Q: The target is a ParB-like nuclease domain-containing protein from Eubacteriales, possibly just one domain of it.

Target sequence: MYPFTLQGAMHFARMGLIEAWIHGFLNGPGHNKAFSDGLKLKRRYYVGPMLVELDKLNRCCGPEPGMIYRVDKDGFEGIVNGMIQALRNGWDMPPLIVNYAQGYCEVNDGNHRHEALKRIGVKAYYVIFWTTDPKDYQDLLLIQKGEKALA

Starting minibinder: MKKKVDKKDVEELERRVKKIKSSDDPEDYDKIYEAFFELIEGTDDEKIKKKLKKLLIKFLEDNPGKFDAPQ

In silico complex, binder last:
Amino acid sequence: MYPFTLQGAMHFARMGLIEAWIHGFLNGPGHNKAFSDGLKLKRRYYVGPMLVELDKLNRCCGPEPGMIYRVDKDGFEGIVNGMIQALRNGWDMPPLIVNYAQGYCEVNDGNHRHEALKRIGVKAYYVIFWTTDPKDYQDLLLIQKGEKALA
Amino acid sequence: MKKKVDKKDVEELERRVKKIKSSDDPEDYDKIYEAFFELIEGTDDEKIKKKLKKLLIKFLEDNPGKFDAPQ
């Protein structure tokens, strides 16, 4: 059983080890050591995986004008198209990793995967949220229980 | 009859973790991960469970990139 899938993330979450999963993923197949290092700079709270509408999530990386981390269009398209192919072939895609702050959801890892999902008509996918503020953590717990809507 | 996880099962898994060298086959690492999961799920002993979780965390930390998805 390969651990860096949605099923793997859910197993780690059930064991109380979702933070270890995130760092293993980011330092392995996620290829995002910088984000892993950044998460360790402060105490963070983690909630998920949970199913979230893609329209509630804000990408921060892509070729689009105004994108915080603007990248080459041809490179971005190539990666997205490869991910569409993998999804069509039954890829158990790992959850997106998303910052929650005062109702704003920013995709820190999974910008290509978010776009790939949208292009194939998926409306919602699994997300692991992280946050720093205890008030935002309480919001996430209420959202997970279905007691608060994601804005 | 469900096998009870005991100290010997933990010691055997520790031995497997120490013996795994820089294998180029991700399946070798996946098998060790599966063993961790099975033992953690297979015990109600909180001391054994806590020890297994610590070992799993260290195993992941010591072997970055060894769990790359097969493509």
């Amino acid at each position: 059983m390969y651990p860096f899938t949605l099923q793997g993330a859910m197993h780690f979450a059930r064991m109380g080890l979702i933070e270890a999963w995130i760092h293993g993923f980011l330092n392995g197949p996620g290829h995002n050591k910088a984000f892993s290092d950044g998460l360790k700079l402060k105490r963070r709270y983690y909630v998920g995986p949970m199913l979230v509408e893609l329209d509630k999530l804000n990408r921060c990386c892509g070729p689009e004008p105004g994108m915080i981390y603007r990248v080459d269009k041809d490179g971005f398209e190539g990666i997205v198209n490869g991910m569409i192919q993998a999804l069509r072939n039954g890829w158990d895609m790992p959850p997106l990793i998303v910052n929650y702050a005062q109702g704003y959801c920013e995709v820190n890892d999974g910008n290509h995967r978010h776009e790939a999902l949208k292009r194939i008509g998926v409306k919602a996918y699994y997300v692991i949220f992280w946050t720093t503020d205890p008030k935002d953590y309480q919001d996430l717990l209420l959202i997970q229980k279905g007691e608060k809507a994601l804005a | 009859m469900k096998k009870k996880v005991d100290k010997k099962d933990v010691e055997e898994l520790e031995r497997r973790v120490k013996k795994i060298k820089s294998s180029d086959d991700p399946e070798d690492y996946d098998k060790i991960y599966e063993a961790f999961f099975e033992l953690i799920e297979g015990t109600d002993d909180e001391k054994i469970k806590k020890k297994l979780k610590k070992l799993l965390i260290k195993f992941l930390e010591d072997n970055p990139g060894k769990f790359d998805a097969p493509q």

A: All structures and binding effects here are inferred by computation, not observed.

Q: The first candidate is Leu60Pro. In the binder's third helix, Leu60 rests against target Phe12. What happens?

A: The change is predicted to impair binding severely, and no reliable bound arrangement emerges. Proline lacks a backbone hydrogen-bond donor, so it probably disrupts the helix. The starting design remains the running best.

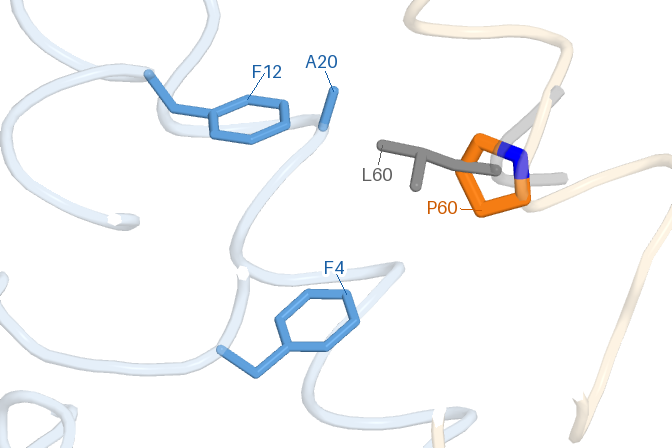
Leu60Pro is overlaid on the earlier design's pose near target Phe4, Phe12 and Ala20, with the old side chain gray, the new one orange and target residues blue. Dashes in these pictures mark polar contacts in a single prediction; the text follows the consensus of the predictions, so the two can differ.

Q: What about Lys53Arg/Phe67Leu? Lys53, in helix three, hydrogen-bonds to the backbone of target Met15 and touches Met15 and Leu17. Loop residue Phe67 makes a backbone hydrogen bond to target Tyr2 and covers Pro3 and Phe4.

A: The pair is expected to hurt badly and is dropped. The binder's placement becomes uncertain, and this candidate cannot separate the two changes.

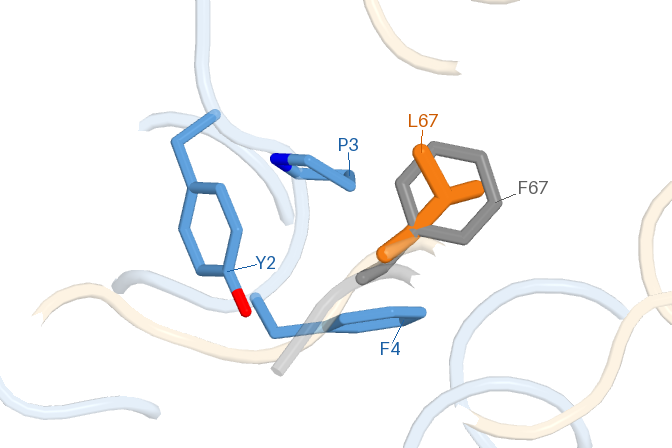
Phe67Leu is shown with target Tyr2, Pro3 and Phe4.

Q: And Ala69Glu? This loop alanine touches target Tyr2 and hydrogen-bonds to it through the backbone.

A: Predicted binding is essentially unchanged, so the alanine stays. Glutamate preserves both contacts and adds a hydrogen bond to target Trp91, perhaps too exposed to water to matter.

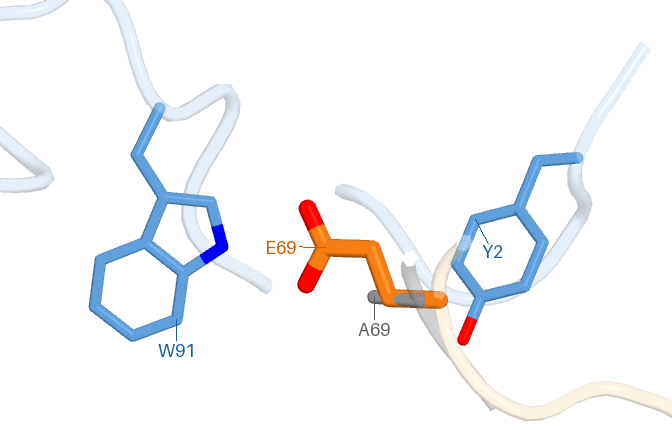
Ala69Glu is shown with target Tyr2 and Trp91.

Q: Next is Leu52Ala/Gly65Glu. Leu52, in helix three, has no lasting target contact, while loop residue Gly65 grazes target Asn27 and Gly28.

A: Together they are predicted to improve binding, and this becomes the running best. Neither new residue holds a steady contact, so the interface offers no explanation. Replacing glycine might restrain the loop, but either change could be responsible.

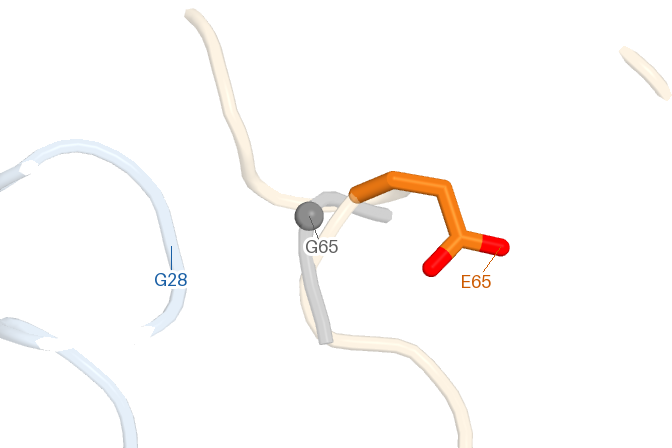
Gly65Glu is shown with target Gly28.

Q: How does Lys53Arg fare alone, at the binder position meeting target Met15 and Leu17?

A: A large loss of binding is predicted, with no dependable pose, so lysine stays. Arginine keeps the charge, but its broader tip may not suit the spot where lysine reaches the Met15 backbone. This change could by itself explain the earlier result with Phe67Leu.

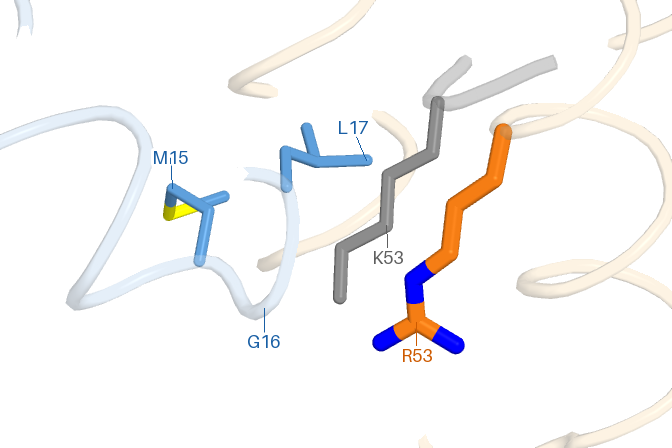
Lys53Arg is shown with target Met15, Gly16 and Leu17.

Q: What does Leu60Ile do, given that leucine leans on target Phe12?

A: In this design it is expected to hurt greatly and is set aside. The binder finds no convincing placement. Isoleucine is equally hydrophobic but branches nearer the backbone, which may fit poorly among its present neighbours.

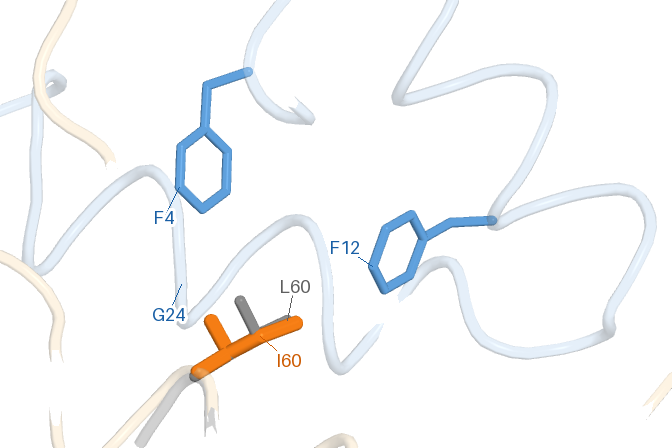
Leu60Ile is shown with target Phe4, Phe12 and Gly24.

Q: Consider Glu34Tyr/Phe67Tyr. Glu34, in helix two, now touches target Met1. Phe67 lies against target Tyr2, Pro3 and Phe4 and keeps its backbone hydrogen bond.

A: This candidate is predicted to impair binding and is not kept. Both tyrosines retain the old contacts, but binder Pro70 loses target Tyr2. The added bulk may displace the binder's tail, though neither change is isolated.

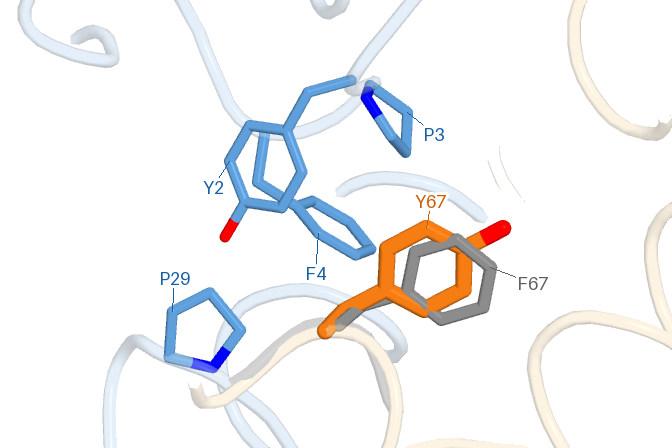
Phe67Tyr is shown with target Tyr2, Pro3, Phe4 and Pro29.

Q: And Asp62Glu/Phe67Leu? Asp62, in helix three, has no persistent target contact, while Phe67 spans target Tyr2 through Phe4.

A: These are expected to hurt, leaving the running best in place. Glu62 makes no steady contact. Leu67 keeps the backbone bond but lies against only Phe4. In helix two, Tyr33 loses target Met1 and Phe12, while Phe37 gains Phe12, and Asp30 and Glu41 hydrogen-bond to target Met1 and His11, respectively. The cause of the decline is unclear.

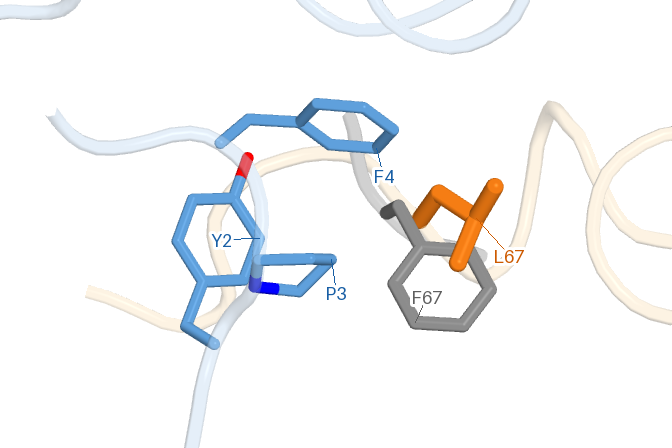
Phe67Leu is shown with target Tyr2, Pro3 and Phe4.

Q: What about Ala69Glu in the running best, where the alanine only brushes target Tyr2?

A: Again, no real difference is predicted, and it is not adopted. Glutamate sits more fully against Tyr2, but this position seems to contribute little.

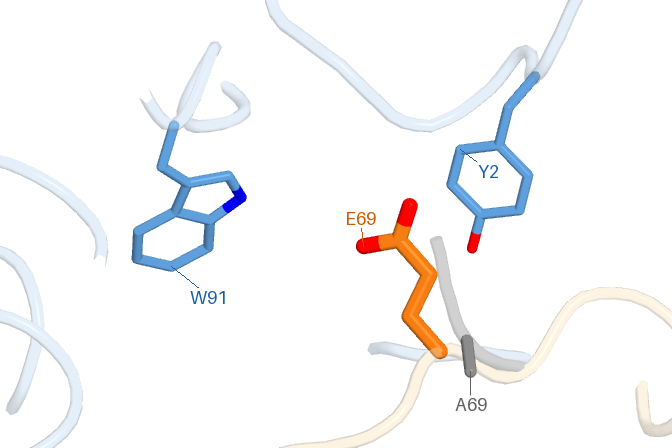
Ala69Glu is shown with target Tyr2 and Trp91.

Q: Next comes Glu34Asp/Phe67Leu, replacing the binder residues against target Met1 and against Tyr2 through Phe4.

A: Expected binding stays about level, so the running best stands. Asp34 touches Met1 and hydrogen-bonds to its backbone. Leu67 and helix two rearrange as with Asp62Glu/Phe67Leu, and binder Pro70 loses target Tyr2. The new bond might offset lost packing, but that is only an inference.

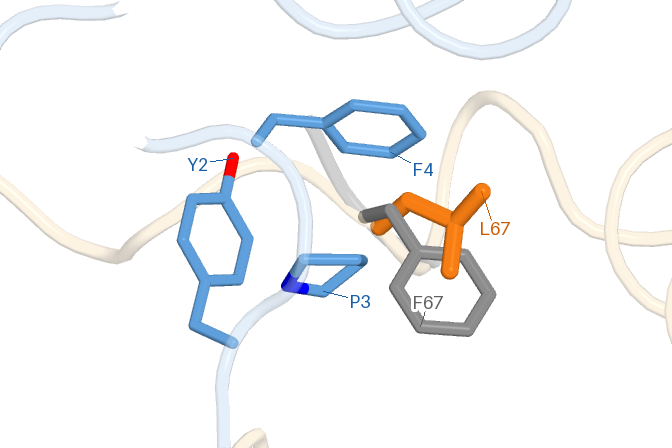
Phe67Leu is shown with target Tyr2, Pro3 and Phe4.

Q: How about Glu34Gln/Leu56Phe? Glu34 touches target Met1, and Leu56, in helix three, meets target Phe12.

A: The combination is predicted to impair binding sharply and is discarded. No trustworthy complex forms. A phenyl ring could crowd Phe12, although losing the charge at position 34 may also matter.

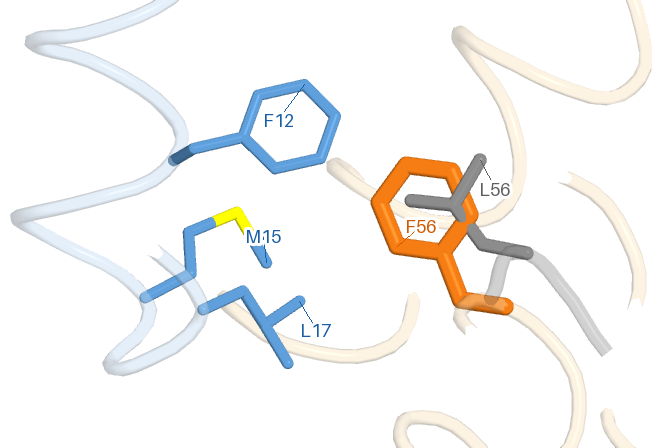
Leu56Phe is shown with target Phe12, Met15 and Leu17.

Q: Now Ile57Val/Glu61Leu, both in helix three. Ile57 touches target Leu17, and Glu61 has no stable contact.

A: This pair is expected to help and becomes the running best. Val57 meets target Leu17 and Ala20, and Leu61 lies against His23. Binder Leu60 gains target Pro3 and Phe4, and Glu41 forms a salt bridge with target Arg14, although Asp30 loses target Met1 and Phe37 loses Met15. The smaller valine may let the helix settle while leucine extends its nonpolar face, but their contributions cannot be separated.

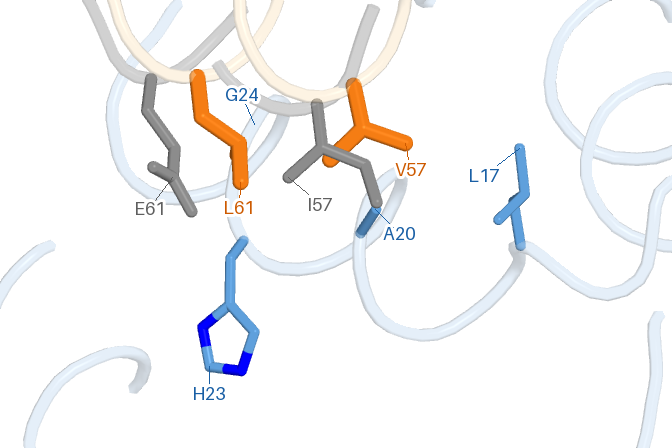
Ile57Val/Glu61Leu is shown with target Leu17, Ala20, His23 and Gly24.

Q: What of Glu65Met? The loop glutamate just skims target Gly28.

A: It is predicted to leave binding much the same and is not retained. Methionine reaches target Gly28 and His31, but binder Pro64 loses target Asn27, and helix two trades contacts around target Met1 and Phe12. Gains and losses may cancel.

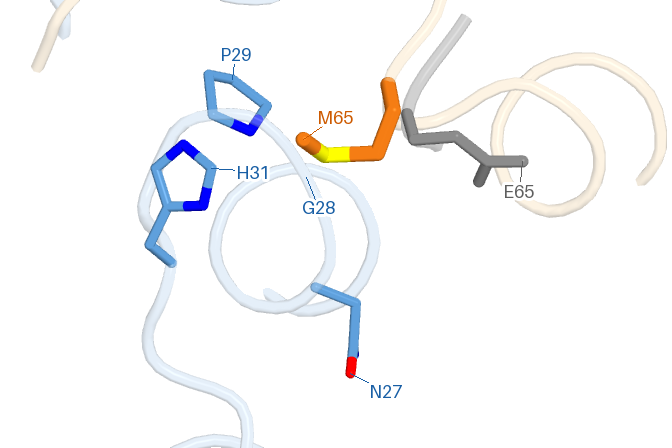
Glu65Met is shown with target Asn27, Gly28, Pro29 and His31.

Q: And Phe37Gln/Glu65Ser? Phe37, in helix two, covers target Met1 and His11, while Glu65 grazes Gly28.

A: They are expected to hurt substantially, so neither is kept. Gln37 retains only His11, Ser65 still skims Gly28, and the salt bridge from binder Glu41 to target Arg14 disappears. Losing the aromatic ring seems the likelier cause, though it is not tested alone.

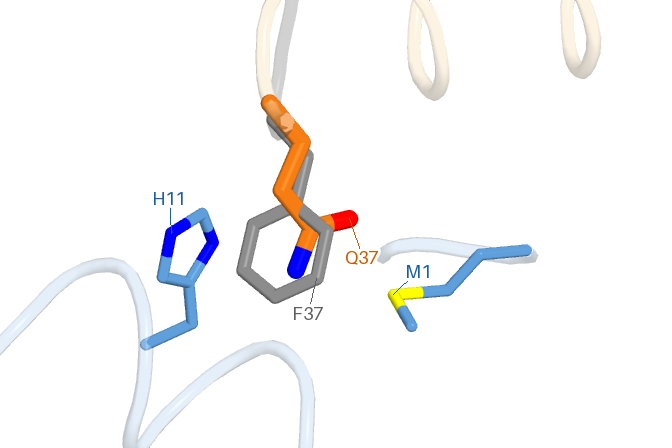
Phe37Gln is shown with target Met1 and His11.

Q: Next is Leu60Glu/Pro70Glu. Leu60 now contacts target Pro3, Phe4 and Phe12, and Pro70, in the tail, touches target Tyr2 and Thr5.

A: Predicted binding is heavily impaired, with no credible pose, and the pair is dropped. Burying a charge among nonpolar rings is probably costly, though Pro70Glu may contribute.

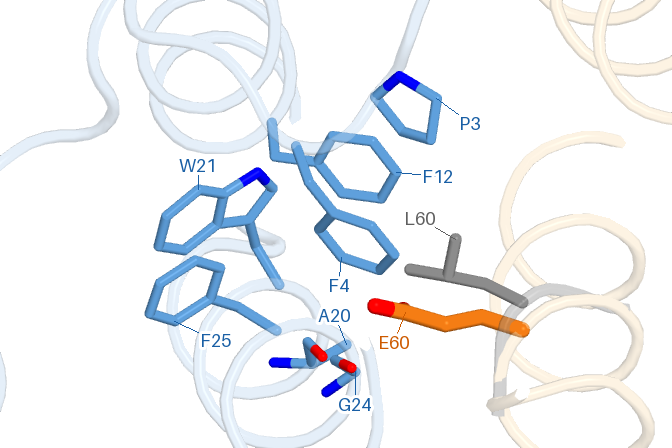
Leu60Glu is overlaid on the earlier design's pose near target Pro3, Phe4, Phe12, Ala20, Trp21, Gly24 and Phe25.

Q: What about Phe67Leu/Pro70Asp? Phe67 currently rests on target Pro3 and Phe4, and Pro70 on Tyr2 and Thr5.

A: Little change is expected, and the running best holds. Leu67 keeps both contacts, Asp70 has no steady partner, binder Pro64 loses target Gly24, and helix two again trades contacts. Tolerance of an acid at position 70 suggests that position 60 drove the previous loss.

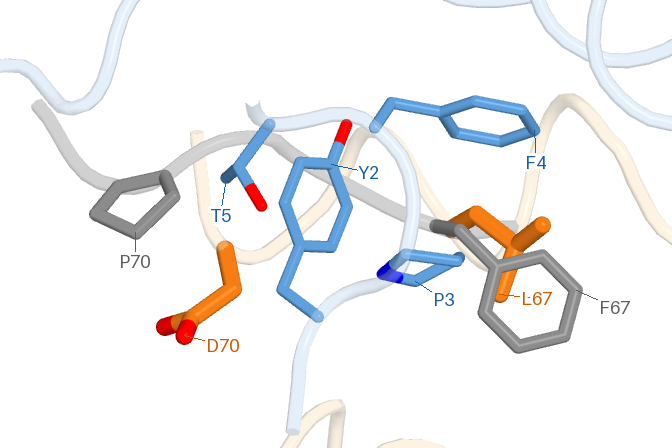
Phe67Leu/Pro70Asp is shown with target Tyr2, Pro3, Phe4 and Thr5.

Q: How does Leu60Ile fare in this background, with leucine touching target Pro3, Phe4 and Phe12?

A: Here it is predicted to improve binding and is carried forward. Ile60 touches only Phe12, while binder Asp68 gains a hydrogen bond to target His31. The same change was strongly unfavorable before Ile57Val/Glu61Leu, so those neighbours probably let the helix accommodate isoleucine's shape.

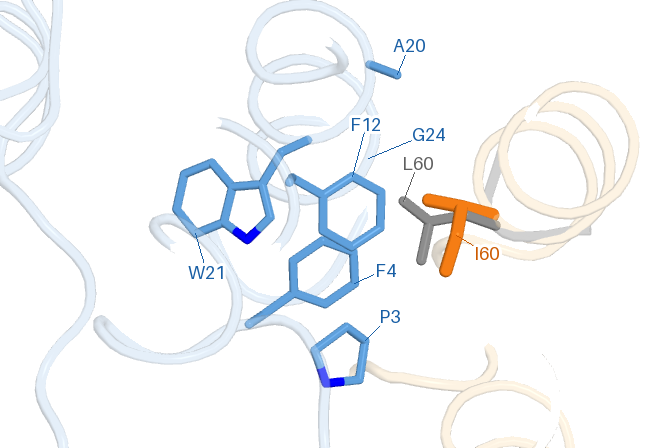
Leu60Ile is shown with target Pro3, Phe4, Phe12, Ala20, Trp21 and Gly24.

Q: Which design is best overall?

A: The one carrying Leu52Ala/Ile57Val/Leu60Ile/Glu61Leu/Gly65Glu. It is predicted to bind far better than the start, with a confidently modelled interface.

Final sequence: MKKKVDKKDVEELERRVKKIKSSDDPEDYDKIYEAFFELIEGTDDEKIKKKAKKLLVKFILDNPEKFDAPQ

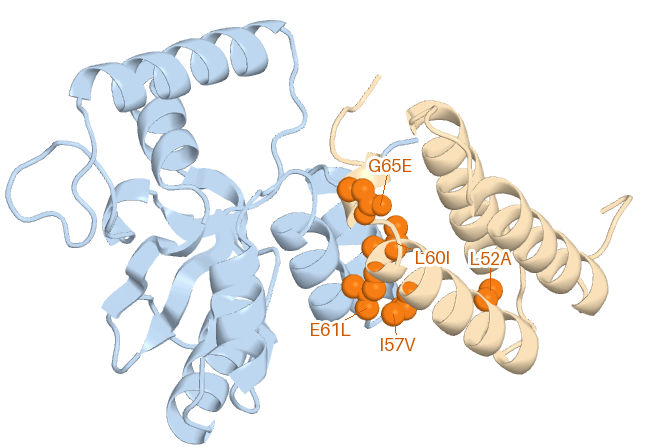
The whole final complex shows the target in pale blue, the binder in pale orange and the side chains that differ from the start as orange spheres.

Q: What does this target want from a binder?

A: The predictions favor a nonpolar face on helix three: Leu56 and Ile60 against target Phe12, Val57 against Leu17 and Ala20, and Leu61 against His23. Beside them, lysine at 53 reaches the backbone of target Met15.

On helix two, they favor aromatic Tyr33 and Phe37 over the patch formed by target Met1, Pro3, His11 and Phe12, with acidic Glu41 facing Arg14. In the tail, position 67 suits a hydrophobic side chain near target Pro3 and Phe4, with leucine sometimes tolerated, and Asp68 can pair with target His31. Extra contacts at 65 and 69 bring no predicted gain.

The predictions argue against arginine at 53 and proline at 60. From paired changes, they also caution against a charge at 60, more bulk at 56 and a polar residue at 37. Isoleucine at 60 is favored only once Val57 and Leu61 are in place.